User: The surface to cover is one long helix plus nearby strands and loops on bL9, a protein of the large ribosomal subunit, here from a Patescibacteria bacterium. The binder is a 71-residue minibinder.
Target: MKVILKTRVPNLGHEWDIVTVKDGYARNYLLPKKLADVATPKLIELAQKRMEERVKKMEELVATAKETAEKLAKIELIFKKKARGGKLYGSISEKDIQAALKKEHKLEVDKGAINMKEHIKELGEHKATIHLAEGVDASIKISIEEEK
Starting binder: SREAEEAIEELFREFKEVLKNPPDRKIARKRLEKVSKRLKKVEKKGASGLTRAFYELLPRQIKNLKVIYSQ

The two are predicted to dock like this:
């Protein structure tokens, strides 16, 4: 008998999983305890439709992340900071990059998604990596110019 | 890692094709089984990001479809 699980059942599967079980197991345990429903043609159709919607949503999330990565690849953040001998008095951190992206480009990026080997302490060109989604990373250009 | 991403994308397209336009049940089950086996071989090392997300999504969905097409 094919059943669709309504909840996680140890050693059998998770909610919405479709499994084949012995008829007695379904009739005497899974169905009476409401742990599963009979996988009727209608319910199987609903499960497949849910499956298609989840796949489509994942593709949309990935496409959105890729679009954001393309925008970030074209951005150059410019910071004007006081320096002595090419070295900043302070540093540029992930928080500063996050704020600049939000303020100047209206891109909200979680601070934890911004990866730097170390905070920027010198004038010139630098790079940071931004993790937008699993496997979607962007490199952003950062230019530190001397403030008069 | 580029090869792994291309392989995952190919396997994902094959999965979607079977889901959307299922052939004969026996053929569909065999195609899904082949995708599942190839996915395991690609799985490991260099898998990250999008590839990893599809990697976690696909096996469970393939298993469910195989049960639907088993008679």
């Amino acid at each position: 008998m094919k059943v669709i699980l309504k909840t996680r059942v140890p050693n059998l599967g998770h909610e919405w999983d479709i499994v084949t079980v012995k008829d007695g197991y379904a009739r005497n345990y899974l169905l009476p305890k409401k742990l599963a429903d009979v996988a009727t043609p209608k319910l199987i159709e609903l499960a497949q439709k849910r499956m298609e919607e989840r796949v489509k949503k994942m593709e949309e999330l990935v496409a959105t992340a890729k679009e954001t990565a393309e925008k970030l690849a074209k951005i150059e953040l410019i910071f004007k900071k006081k320096a002595r001998g090419g070295k900043l008095y302070g540093s540029i951190s992930e928080k500063d990059i996050q704020a600049a992206l939000k303020k100047e480009h209206k891109l909200e990026v979680d601070k934890g998604a911004i990866n730097m080997k170390e905070h920027i302490k010198e004038l010139g060109e630098h790079k940071a990596t931004i993790h937008l989604a699993e496997g979607v990373d962007a490199s952003i250009k950062i230019s530190i110019e001397e403030e008069k | 890692s580029r090869e792994a991403e291309e392989a995952i994308e190919e396997l994902f397209r094959e999965f979607k094709e079977v889901l959307k336009n299922p052939p004969d049940r026996k053929i569909a089950r065999k195609r899904l089984e082949k995708v599942s086996k190839r996915l395991k071989k690609v799985e490991k090392k260099g898998a990250s990001g999008l590839t990893r997300a599809f990697y976690e999504l696909l096996p469970r969905q393939i298993k469910n479809l195989k049960v639907i097409y088993s008679q």
What does the binder meet there?

Model: A greasy strip on the target helix, M51, V55, M58 and V62, is flanked by charge: E52, R54 and E59. Beyond it lie D17, E134 and the strand residue K2. Binder helix 1 brings F12, K16 and L19 to the strip; helix 3 brings F54, L57, R60, Q61 and L65, and its end hydrogen-bonds to K2 through its backbone. All of this is modelled: each verdict on binding comes from a computed score of the interface, not from an experiment.

User: Start with the triple mutant L19M, L50Y, L65F. Gain, loss, or wash?

Model: Loss, by prediction; the reference stays. In the reference, L19 (helix 1) lies against the target's M51 and E52, L65 (helix 3) against M51, and L50 (loop) against V62. The mutant's pose is too uncertain to say what replaces those contacts. Perhaps the larger aromatic rings fit poorly, but the three mutations can't be separated.

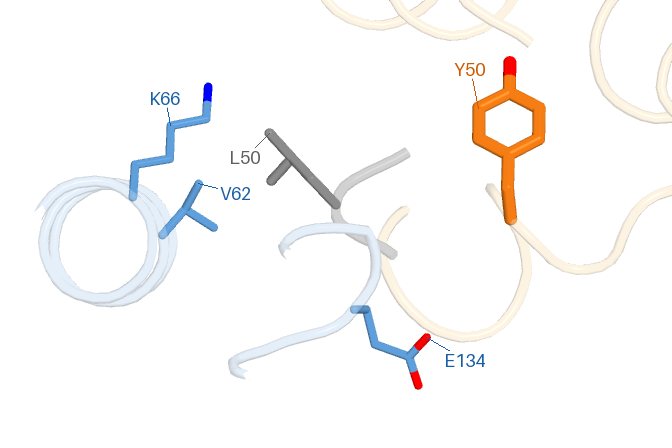
Binder mutation L50Y, with the old side chain gray, the new one orange and target residues V62, K66 and E134 blue, laid onto the earlier design's pose. These views use one predicted model apiece and draw its polar contacts as dashes; the text counts only contacts that most of the models share.

User: Describe how the R60S mutant binds compared with the reference.

Model: It is predicted to bind more weakly, so the reference stays. R60, on helix 3, pairs with the target's D17, rests on H14 and hydrogen-bonds to the backbone of E15, despite having R54's like charge close by. The mutant's pose isn't reliable, but serine is short and uncharged, so it likely can't replace the salt bridge to D17.

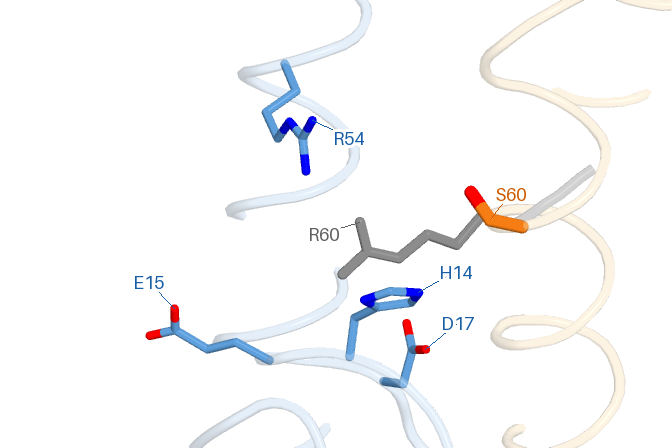
Binder mutation R60S laid onto the earlier design's pose, with target residues H14, E15, D17 and R54.

User: Next door on helix 3, is Q61E tighter or looser than the reference?

Model: Tighter, the model predicts, and Q61E becomes the reference. Q61 leans on the target's M51. E61 keeps that contact and adds a salt bridge to the target's R54, while the binder's R60 now also lies against R54. The likely reason is charge: a negative side chain suits a spot beside an arginine.

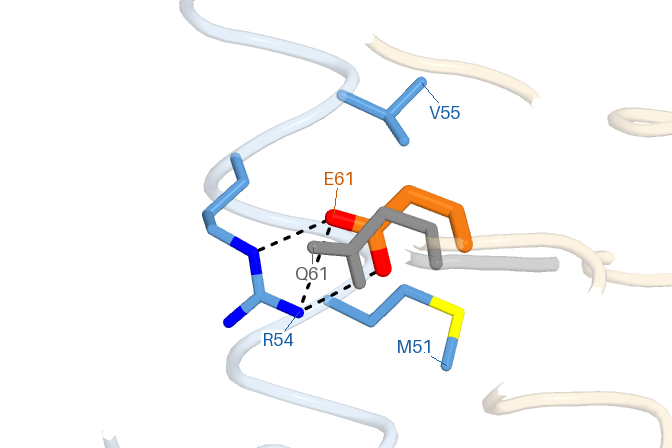
Binder mutation Q61E beside target residues M51, R54 and V55.

User: Any binding benefit from E61R?

Model: None; it's a large predicted liability, and the reference keeps E61. The mutant has no trustworthy pose, so its new contacts are unknown. What is at stake is E61's salt bridge to the target's R54, and arginine would probably bring repulsion there instead.

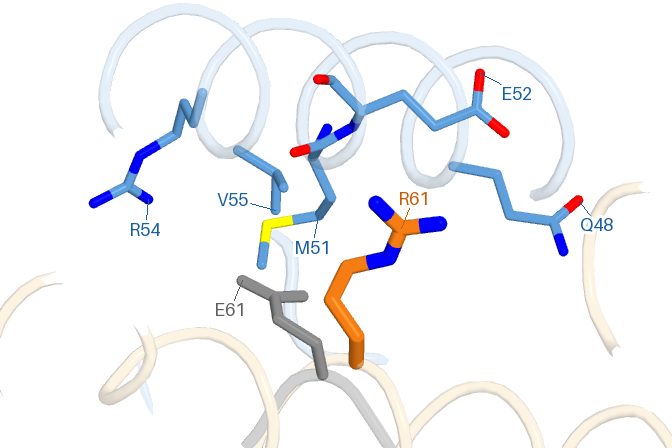
Binder mutation E61R, with target residues Q48, M51, E52, R54 and V55.

User: S48D, in the loop before helix 3: gain, loss, or wash?

Model: A predicted wash, so the reference is unchanged. S48 only grazes the target's G135, and D48 holds no lasting contact with the target. With so little at stake, the new charge probably has nothing to act on.

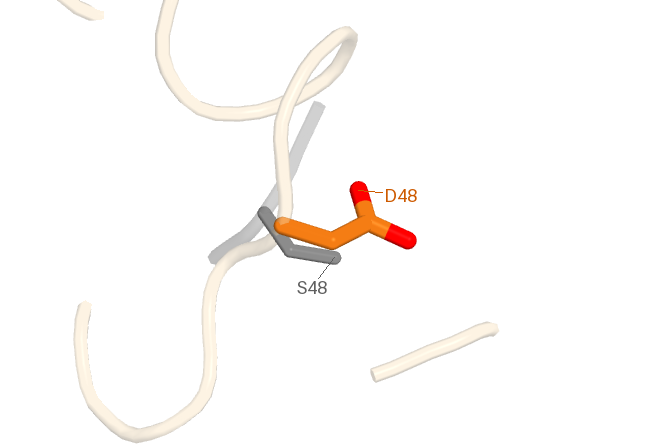
Binder mutation S48D, with no target residue close enough to be drawn.

User: Describe how the R52K, E56M, R60K mutant, all on helix 3, binds compared with the reference.

Model: More weakly, by prediction; the reference stays. R52 loses its salt bridge to the target's E134. E56, which sat near E134 with the same charge, becomes a methionine with no steady contact. K60 keeps the salt bridge to D17 but not R60's packing against H14, D17 and R54, and the binder's N64 drops its hydrogen bond to the backbone of I18. Lysine may simply offer less contact than arginine, though the blame can't be divided here.

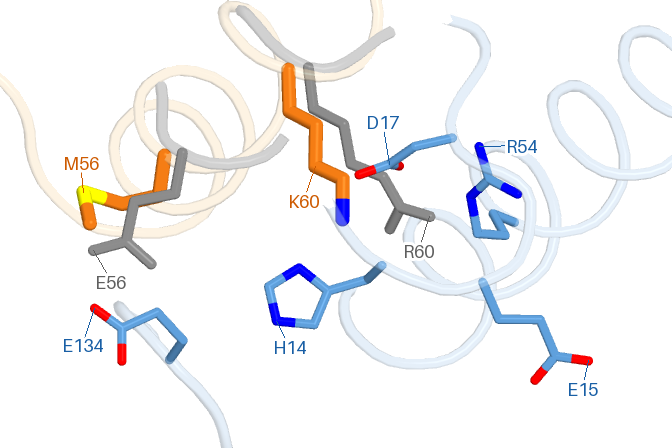
Binder mutations R60K and E56M, with target residues H14, E15, D17, R54 and E134.

User: Is Y69P, near the end of helix 3, tighter or looser than the reference?

Model: Looser, and by a wide predicted margin; the reference stays. Y69 itself only skims the target's Q48, so its side chain is an unlikely culprit. The mutant's pose is unreliable, but proline tends to break helices, which could disturb neighbours V67, I68 and S70, where the binder meets K2.

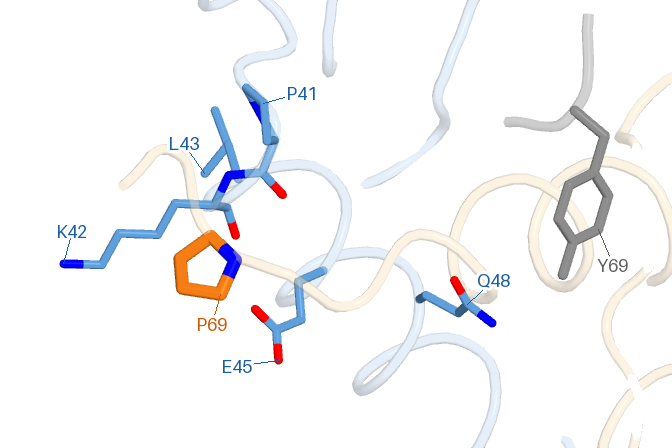
Binder mutation Y69P laid onto the earlier design's pose, with target residues P41, K42, L43, E45 and Q48.

User: Any binding benefit from L50P, in the loop leading into helix 3?

Model: Yes, a predicted benefit, and L50P joins the reference. L50 rests on the target's V62; P50 rests on K66 and V136 instead. The binder's A53 gains contact with M58, while G49 loses a backbone hydrogen bond to G135. That exchange doesn't clearly explain the gain; proline's stiffness may suit this loop.

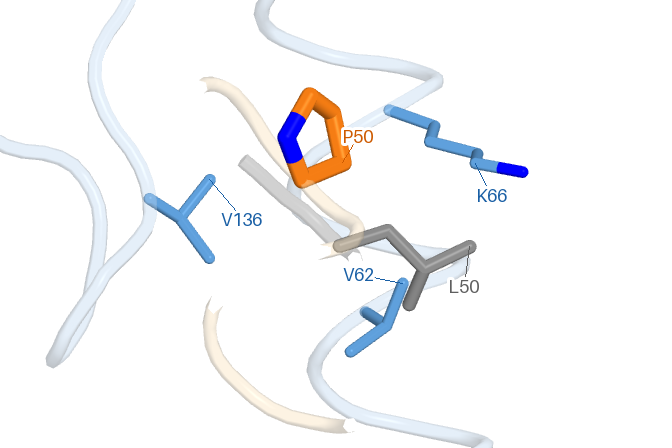
Binder mutation L50P, with target residues V62, K66 and V136.

User: Now R60K by itself, on this reference: gain, loss, or wash?

Model: Loss, by prediction, so R60 stays. K60 still pairs with the target's D17 but gives up H14, R54 and the hydrogen bond to the backbone of E15. Nearby, the binder's F15 and L57 leave V55 and N64 leaves D17, while L19 gains M51 and P50 gains A65. Positive charge alone seems insufficient; arginine's larger, flatter end probably matters.

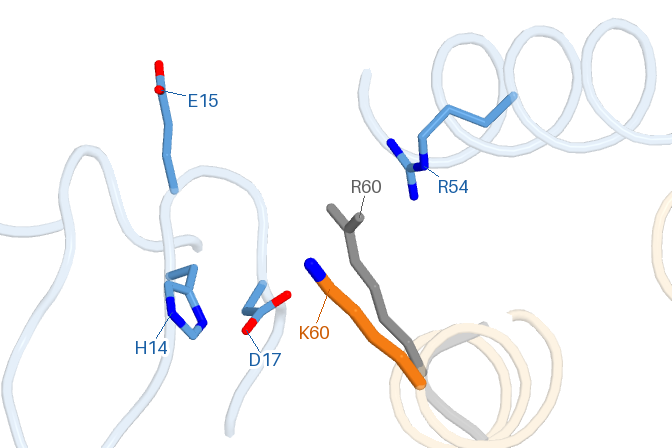
Binder mutation R60K, with target residues H14, E15, D17 and R54.

User: Describe how the A4I, E17K, K63R mutant binds compared with the reference.

Model: Just as the reference does, according to the prediction, so nothing is carried forward. A4 and E17, on helix 1, have no steady target contact before or after. K63, on helix 3, skims the target's L12, and R63 holds nothing steady. These side chains probably sit too far out to matter.

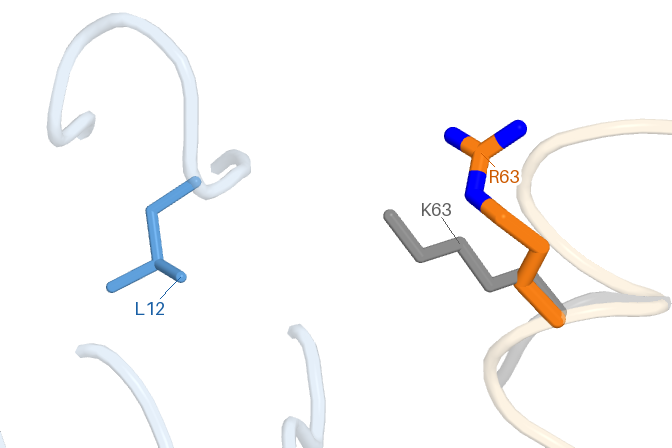
Binder mutation K63R, with target residue L12.

User: Three mutations on helix 1 together: E5S, E9S, K20R. Tighter or looser than the reference?

Model: Tighter, in the prediction, and all three join the reference. S5 hydrogen-bonds to the target's E134 and to the backbone of G135, where E5 had no steady contact. R20 forms salt bridges with E52 and E59, where K20 had none. S9 merely brushes E134 and G135, giving up E9's salt bridge to K66. The binder also shifts, bringing I8 onto E134 and F12 onto M58, while F15 leaves V55. Removing negative charge near E134 may help, but the mutations can't be ranked.

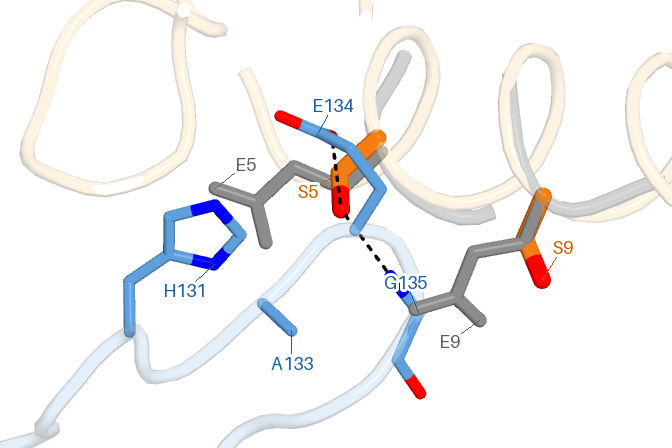
Binder mutations E5S and E9S, with the old binder laid onto the new pose and target residues H131, A133, E134 and G135.

User: Any binding benefit from S5H, K16M, Y55Q?

Model: None; the mutant is predicted to be far worse, and the reference stays. H5 lies against the target's K66 and loses S5's hydrogen bonds to E134 and G135. M16 still touches V55 but loses K16's salt bridge to E59. Q55, on helix 3, loses Y55's contact with E134. The pose shifts too, and R20 lets go of E59. Lost polar and charged contacts probably contribute, in shares that can't be assigned.

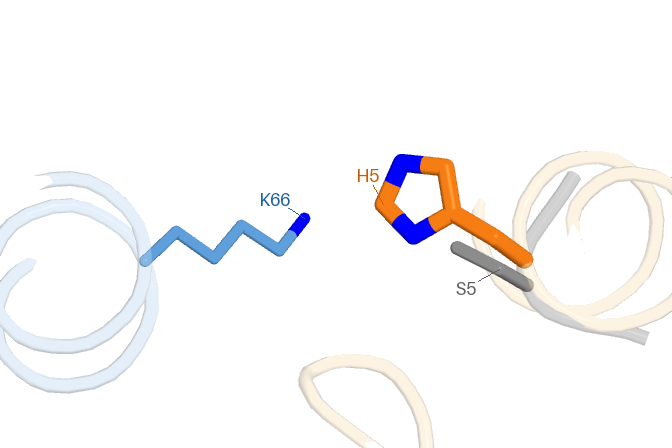
Binder mutation S5H, with the old binder laid onto the new pose and target residue K66.

User: K16F alone, on helix 1: gain, loss, or wash?

Model: A large predicted loss; K16 stays. K16 lies along the target's V55 and E59 and pairs with E59's charge. F16 only skims E52 and V55. Nearby, S5 loses its hydrogen bond to E134, I8 its contact there, and F12 its contact with E59, though F15 gains V55. An uncharged ring can't replace the salt bridge, which is the likeliest reason.

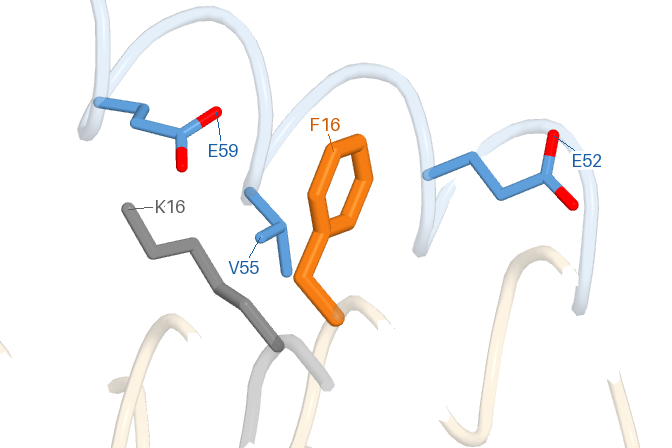
Binder mutation K16F, with target residues E52, V55 and E59.

User: Describe how the L19F mutant, also on helix 1, binds compared with the reference.

Model: Its predicted binding matches the reference, which stays as it is. L19 lies against the target's M51 and V55; F19 covers both and reaches Q48 and E52 as well. The contacts don't explain why this extra reach brings no gain, but the spot evidently accepts either greasy side chain in the model.

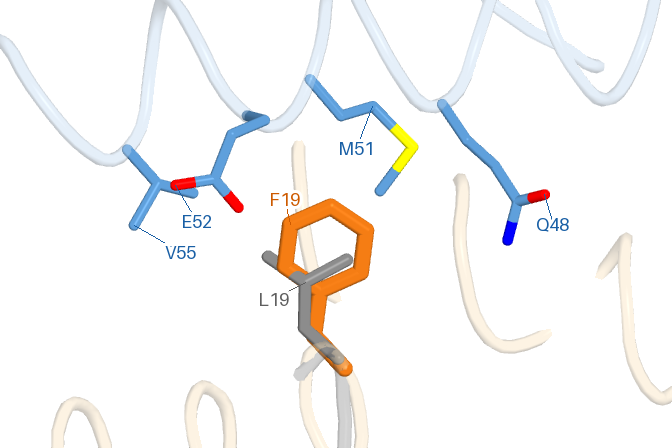
Binder mutation L19F, with target residues Q48, M51, E52 and V55.

User: Is the F12W, R60Y, E61Q mutant tighter or looser than the reference?

Model: Much looser, by prediction; the reference stays. W12 keeps the target's M58 but loses V55 and E59. Y60 keeps only H14, losing D17, R54 and the backbone of E15. Q61 rests on R54 without a salt bridge. Losing two charged side chains is a plausible cause, but W12 may share the blame.

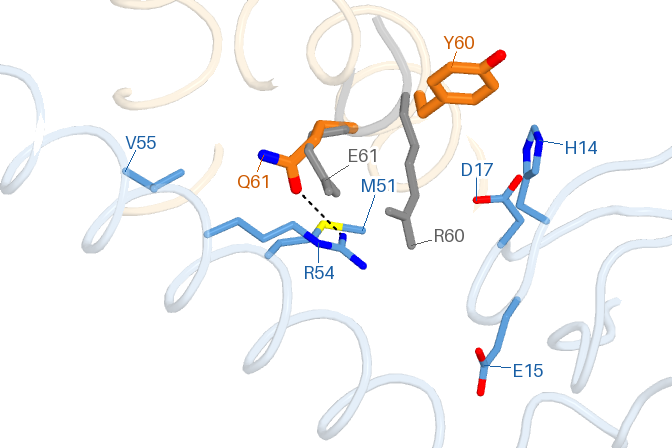
Binder mutations R60Y and E61Q, with target residues H14, E15, D17, M51, R54 and V55.

User: Any binding benefit from F12L, L19I, Y55P?

Model: None; it's a large predicted liability, and the reference stays. L12 keeps the target's M58 and E59 but loses V55; I19 swaps V55 for E52; P55 only grazes E134. S5's side-chain hydrogen bonds give way to a backbone one with G135, and R20 loses E59. Proline within helix 3 may be disruptive, but the three mutations aren't separable.

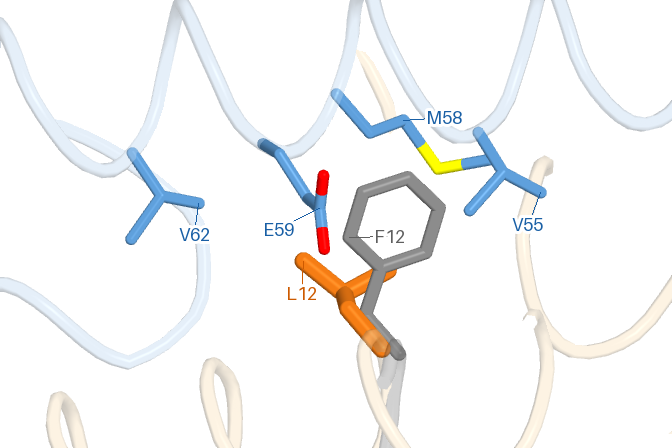
Binder mutation F12L, with the old binder laid onto the new pose and target residues V55, M58, E59 and V62.

User: So which design comes out best overall?

Model: The reference carrying E5S, E9S, K20R, L50P and Q61E, predicted to be far better than the start.
Best design: SREASEAISELFREFKEVLRNPPDRKIARKRLEKVSKRLKKVEKKGASGPTRAFYELLPREIKNLKVIYSQ

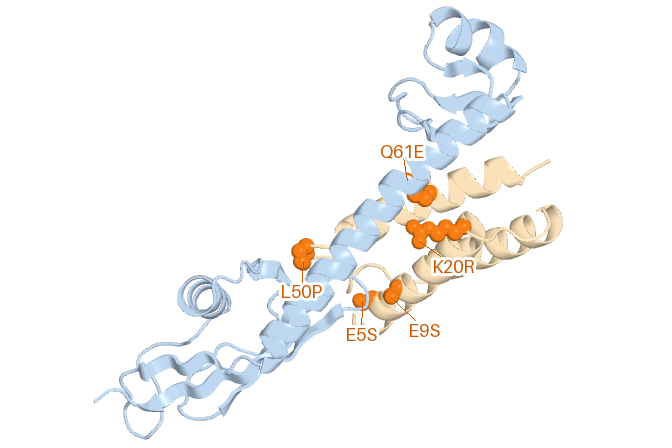
The whole final complex, target pale blue and binder pale orange, with the side chains that differ from the start as orange spheres.

User: What does this target want from a binder?

Model: The predictions favor charges matched to the target's own, around a greasy core. Position 60 wants arginine, for D17, H14 and the backbone of E15: serine and lysine each lose alone. Position 61 wants glutamate facing R54, and arginine is the thing to avoid. Position 16 wants lysine for E59; phenylalanine loses badly.

Over M51, V55 and M58, position 19 accepts leucine or phenylalanine. F12 and Y55 look worth keeping, though their replacements were only tried in groups. S5 and R20 make fitting contacts with E134, G135, E52 and E59, but they arrived together with E9S, so their separate worth is open.

Proline is predicted to help at loop position 50 and to hurt badly at position 69, near the end of helix 3. That end, V67 to S70, is best left undisturbed where it meets K2. Positions 4, 17, 48 and 63 touch little, and the changes tried there make no predicted difference.